Q: The target is 5-formyltetrahydrofolate cyclo-ligase from Alphaproteobacteria: MSDHDIDTEKAAARKAAHARRAEAHARSEPDASRLLASTLAEYRGLPLSGYLAIRSEIDPLPAMSEAAAYGPVGVPVIPGPAQPLKFARWTPETELVKGTFGAMVPADPEYFEPEVVIVPLVAFDARGGRLGYGGGFYDRTLELLRSRRRTIAIGFAYDEQQAGSIPLEPTDQPLDLLVTQSRILRF

The starting nanobody, numbered sequentially along its chain: QVQLVESGGGLVQTGDSLRLSCAASGRTARLYVMGWFRQAPGKERELVAAIDLYEDLTYYADFAKGRFTISRDNAKNMLYLRMSSLKPEDTAVYYCAAIEYPVVMFTVAAVEYWGQGTQVTVSS

A: The structures and binding effects here, however plausible, are computed rather than measured.

Q: Imagine a mutant differing only by E55T, in CDR2. How would its affinity compare?

A: Lower, by prediction. The binder's E55 forms a salt bridge with target R21, hydrogen-bonds to S56 and rests against R55. Threonine only grazes R55, probably being too short and lacking the charge to do more. The starting design remains the incumbent.

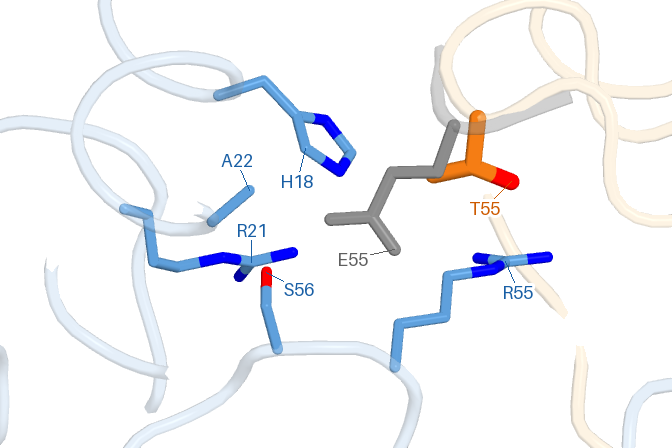
E55T near target H18, R21, R55 and S56, with the old side chain gray, the new one orange and the target's residues blue. In every panel, a dashed line is a polar contact in that particular model; the text counts only contacts that most of the models share.

Q: Does Y59I, in CDR2, damage the interface?

A: No, it is predicted to benefit binding, and it is kept. The tyrosine lies against target T100 and F101, whereas isoleucine makes no lasting contact. The binder's V33, A50 and D52 also leave F101. In CDR3, however, V103 gains a backbone hydrogen bond to target R55 and touches G102, while V104 reaches I54. Removing the ring may let that loop settle better.

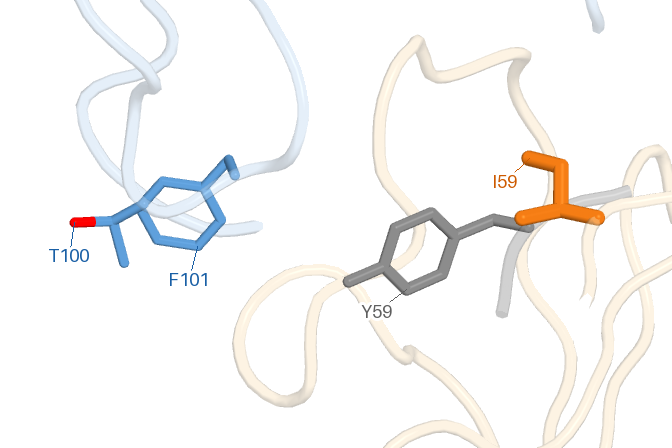
Y59I beside target T100 and F101.

Q: Do L57H in CDR2 and E100T in CDR3 weaken the interaction?

A: No, the modelled interaction tightens, and both join the incumbent. Histidine keeps leucine's contact with target R55 and adds a hydrogen bond. The binder's E100 only skims the target's Y133–G135 loop, while threonine brings backbone-to-backbone hydrogen bonds with G134 and G135. A smaller residue may let the chains approach, though either substitution could supply the gain.

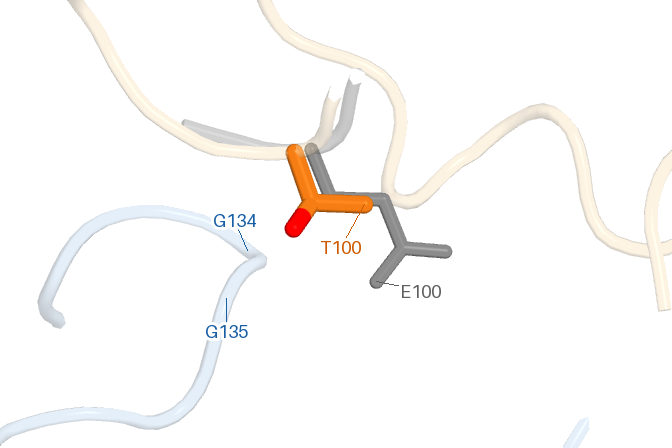
E100T beside target G134 and G135.

Q: Would Y32K in CDR1 with D52L in CDR2 make a stronger or weaker candidate?

A: Much weaker, the predictions suggest. In the incumbent, Y32 hydrogen-bonds to target H18 and sits against H18 and Y133, while D52 pairs with target R55. The mutant has no reliable placement, so its contacts are unknown. Trading an acid for a base near arginines is plausibly unfavorable.

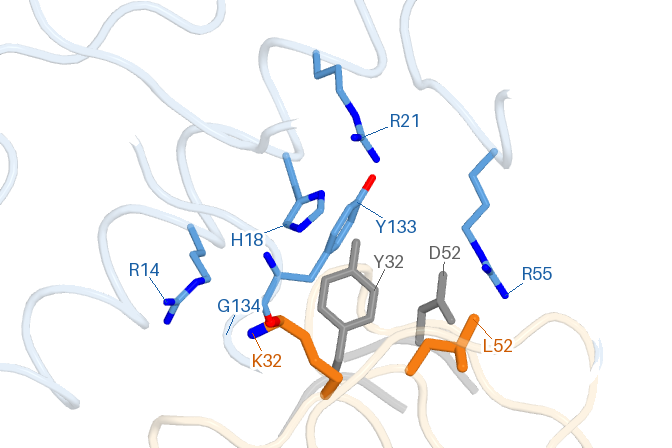
Y32K and D52L among target H18, R21, R55 and Y133.

Q: How would affinity compare with Y32N plus V103E?

A: It is predicted to be far lower. Asparagine gives up target H18 for hydrogen bonds to R55 and the Y133 backbone. Glutamate loses valine's backbone bond to target R55 and its contact with G102. The binder shifts, and its V104 and M105 lose their backbone pairing with G102, which the new contacts apparently cannot offset.

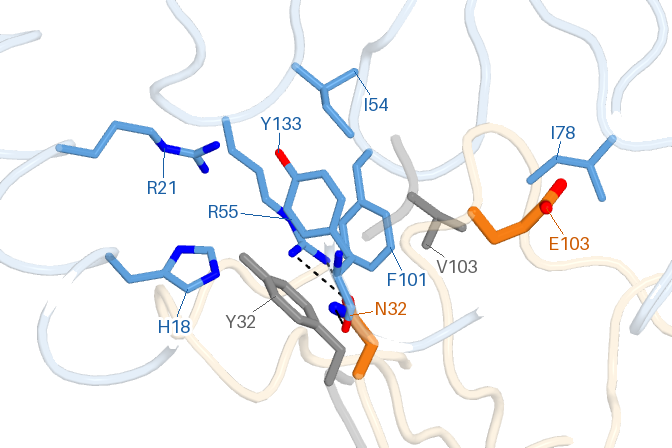
Y32N and V103E near target H18, R55, F101 and Y133.

Q: Do R30S in CDR1 and T107P in CDR3 harm the interface?

A: No, predicted binding improves, and both are carried forward. Serine drops arginine's contact with target D7 and its hydrogen bond to G134, but still touches G134. Proline trades a hydrogen bond to the target's T100 backbone for packing against F101 and G102. The binder's A29 also gains a backbone hydrogen bond to target R14, and its Y101 bonds to the target's F101 backbone. Proline may steady the loop, but its share cannot be separated from serine's.

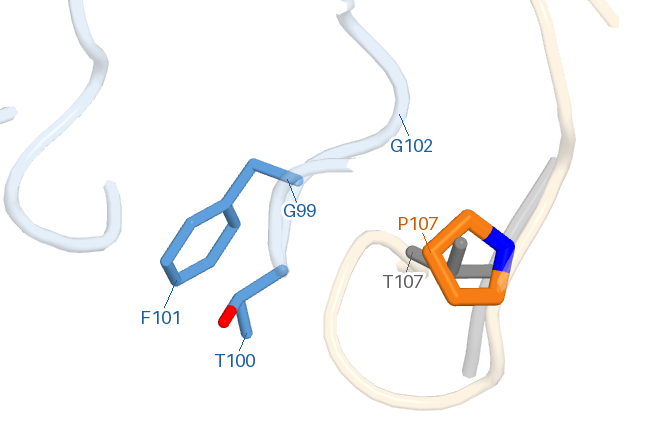
T107P beside target T100, F101 and G102.

Q: Does D52Q with A110G, in CDR3, weaken the interaction?

A: Yes, greatly, in the model. Glutamine still touches target R55 but cannot keep the salt bridge, though the binder's E55 picks one up. Glycine lacks the methyl group that alanine rests on target F101, and the binder's Y101 loses its bond to that residue. Either substitution could be responsible.

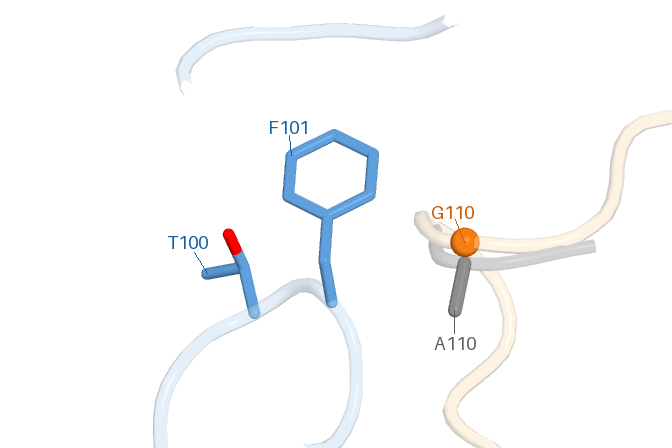
A110G beside target T100 and F101.

Q: Is Y54R, in CDR2, a stronger or weaker candidate?

A: Far weaker, by prediction. Tyrosine lies across R14, K15 and H18 on a target helix; arginine touches only H18. The binder's A29 and Y101 lose hydrogen bonds too. The ring probably supplies a broad surface for these side chains, and a positive charge is a poor neighbor for them.

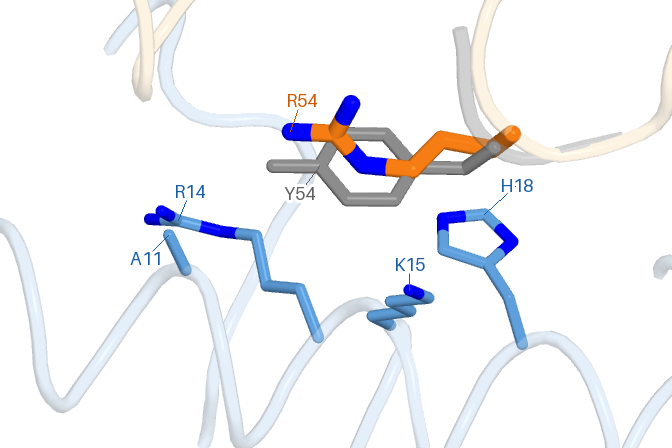
Y54R against target R14, K15 and H18.

Q: Imagine Y54E together with A109K in CDR3. What happens to affinity?

A: Computed affinity falls sharply. Glutamate touches target K15 and H18 but loses R14, and forms no salt bridge. The binder's E55 also slips off H18 and R55. Lysine reaches target T100, which alanine hardly meets. Despite that second change, the result hints that opposite charge cannot replace the ring.

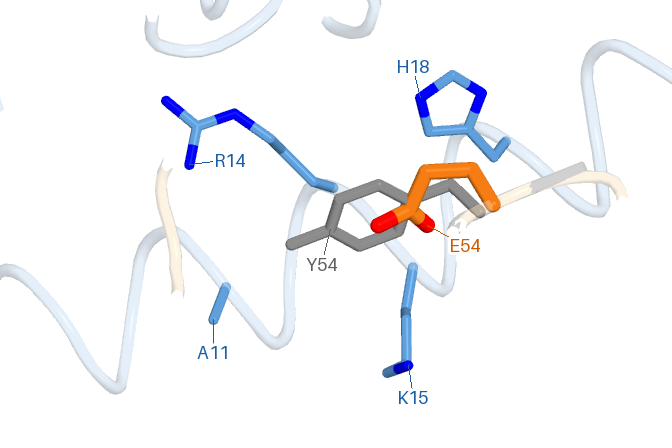
Y54E against target R14, K15 and H18.

Q: Would D52N with A110D damage the interface?

A: Yes, binding is expected to suffer badly, and no trustworthy pose emerges. Asparagine has aspartate's shape without the charge that pairs with target R55. At binder position 110, a charge replaces a methyl facing target F101. Both are plausible costs.

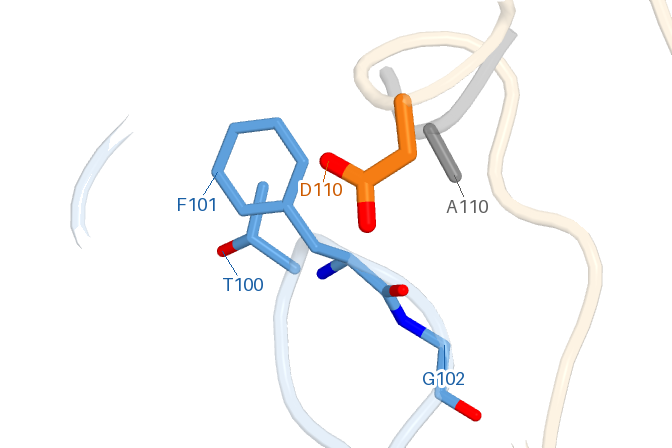
A110D near target T100, F101 and G102, with the mutant laid onto the incumbent's pose.

Q: Do Y54Q and E55L loosen the interaction?

A: Yes, the predicted loss is large. The model cannot place this mutant with confidence. It lacks both the ring on the target helix and the acid that engages target R21 and S56, and replacing either alone is already unfavorable.

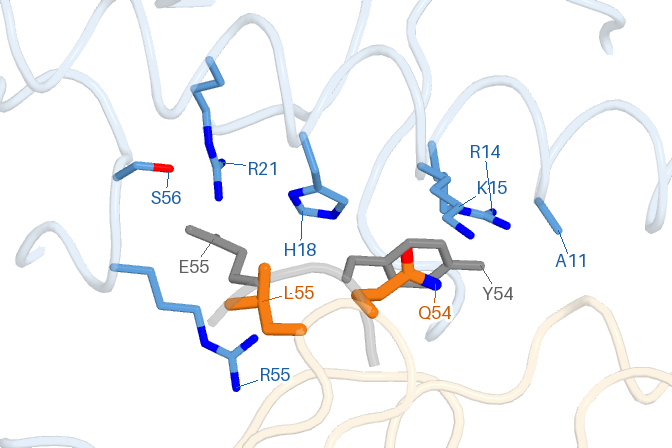
Y54Q and E55L near target R14, K15, H18, R21 and S56.

Q: Would R27Y in CDR1 with V103L be stronger or weaker?

A: Weaker, as modelled. The binder's R27 forms a salt bridge with target D7, which tyrosine merely brushes. Leucine preserves valine's backbone bond to target R55 and its contact with G102. The lost charge pair is the likelier cause, though it is not isolated.

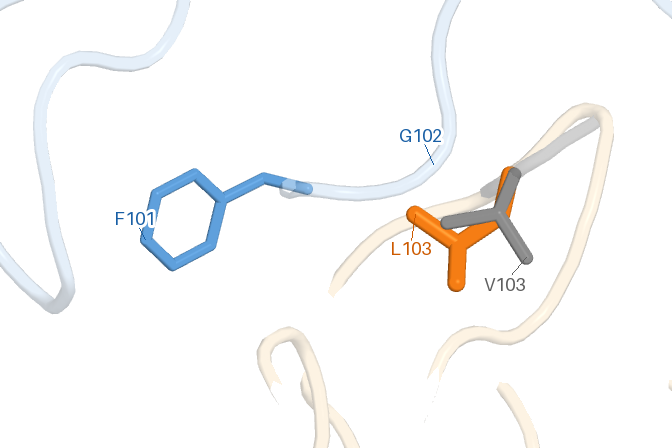
V103L beside target F101 and G102.

Q: How would affinity compare with P102A and V103I, both in CDR3?

A: Much lower, the prediction says. Proline nestles against target I54 and Y133; alanine loses I54 but gains a backbone hydrogen bond with Y133. Isoleucine loses both the bond to target R55 and the G102 contact. This stretch may depend on a precise shape.

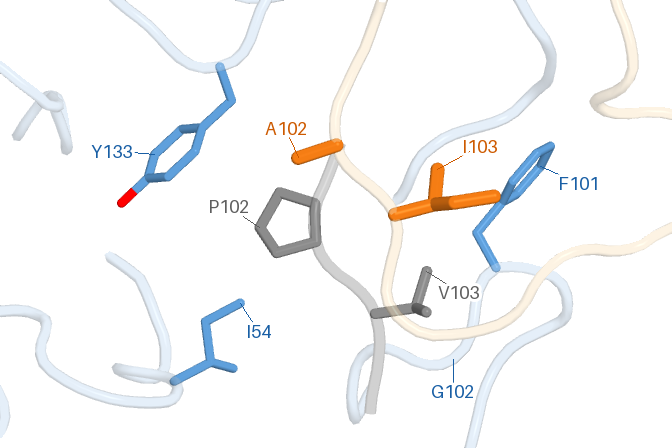
P102A and V103I near target I54, F101, G102 and Y133.

Q: Does Y54A with Y101H, in CDR3, hurt the interface?

A: Yes, predicted binding suffers heavily. Alanine reaches only H18 on the target helix, and the binder's E55 loses contact with H18 and R55. Histidine keeps tyrosine's packing on target I78 and F137, but not its bond to the F101 backbone. Losing Y54 fits the earlier pattern, though both may contribute.

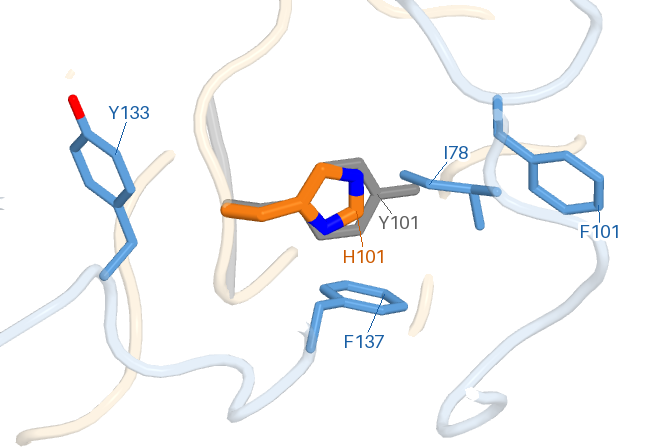
Y101H among target I78, F101, Y133 and F137.

Q: Do Y32R and Y101F weaken the interaction?

A: Yes, the computed interaction weakens. Arginine keeps tyrosine's contacts with target H18 and Y133, but brings positive charge near R21 and R55. Phenylalanine still fits against target I78 and F137, yet lacks the hydroxyl that bonds to the target's F101 backbone. Repulsion, the missing bond or both could explain it.

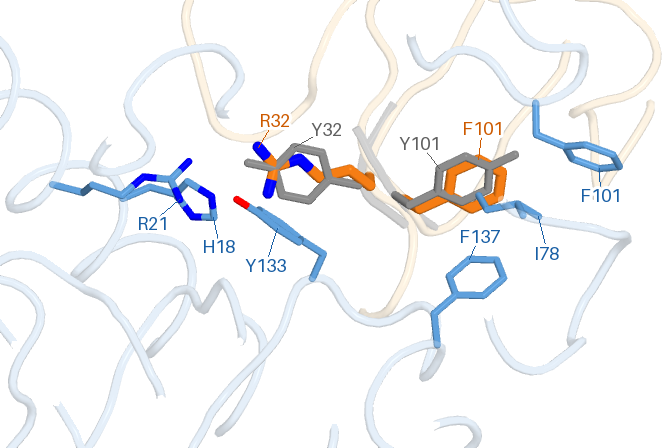
Y32R and Y101F near target H18, R21, I78, F101 and F137.

Q: Would R27S with Y101K make a stronger or weaker candidate?

A: Much weaker, by prediction. Serine loses the salt bridge to target D7 and finds no stable partner. Lysine keeps tyrosine's contacts with target I78, F137 and the F101 backbone. Charge may suit those greasy side chains poorly, but the contacts alone don't explain so large a drop.

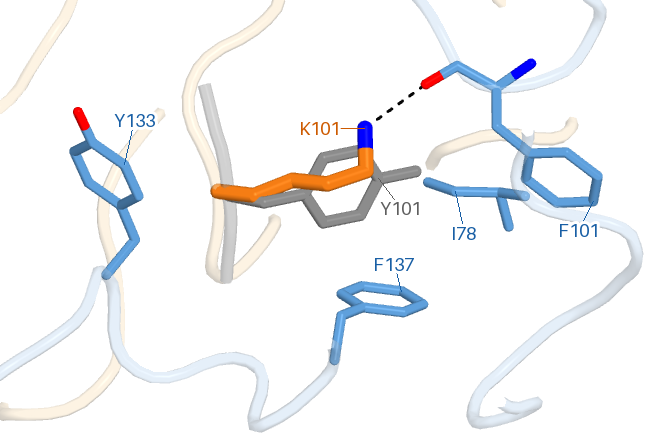
Y101K among target I78, F101, Y133 and F137.

Q: Which design is best overall?

A: The one carrying R30S, L57H, Y59I, E100T and T107P. It has a confidently modelled interface and is predicted to bind far better than the start: QVQLVESGGGLVQTGDSLRLSCAASGRTASLYVMGWFRQAPGKERELVAAIDLYEDHTIYADFAKGRFTISRDNAKNMLYLRMSSLKPEDTAVYYCAAITYPVVMFPVAAVEYWGQGTQVTVSS

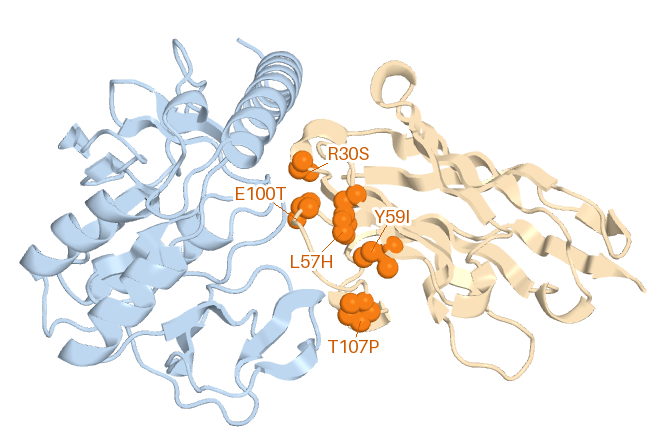
The final complex, with the target pale blue, the binder pale orange and side chains differing from the start as orange spheres.

Q: What does this target want from a binder?

A: The predictions most directly favor tyrosine at binder position 54, across target R14, K15 and H18, and glutamate at 55, facing R21. Paired substitutions also suggest keeping D52 for target R55, R27 for D7, Y32 for H18, and Y101 for I78 and F137.

In CDR3, they favor compact residues such as T100, P102, V103, P107 and A110, with backbone hydrogen bonds to target G102 and G135. More contact is not always better: isoleucine at binder position 59 is preferred to a tyrosine that touches the target. The changes to avoid are removing the interface's rings, neutralizing its salt bridges, and placing positive charge beside the target's basic residues.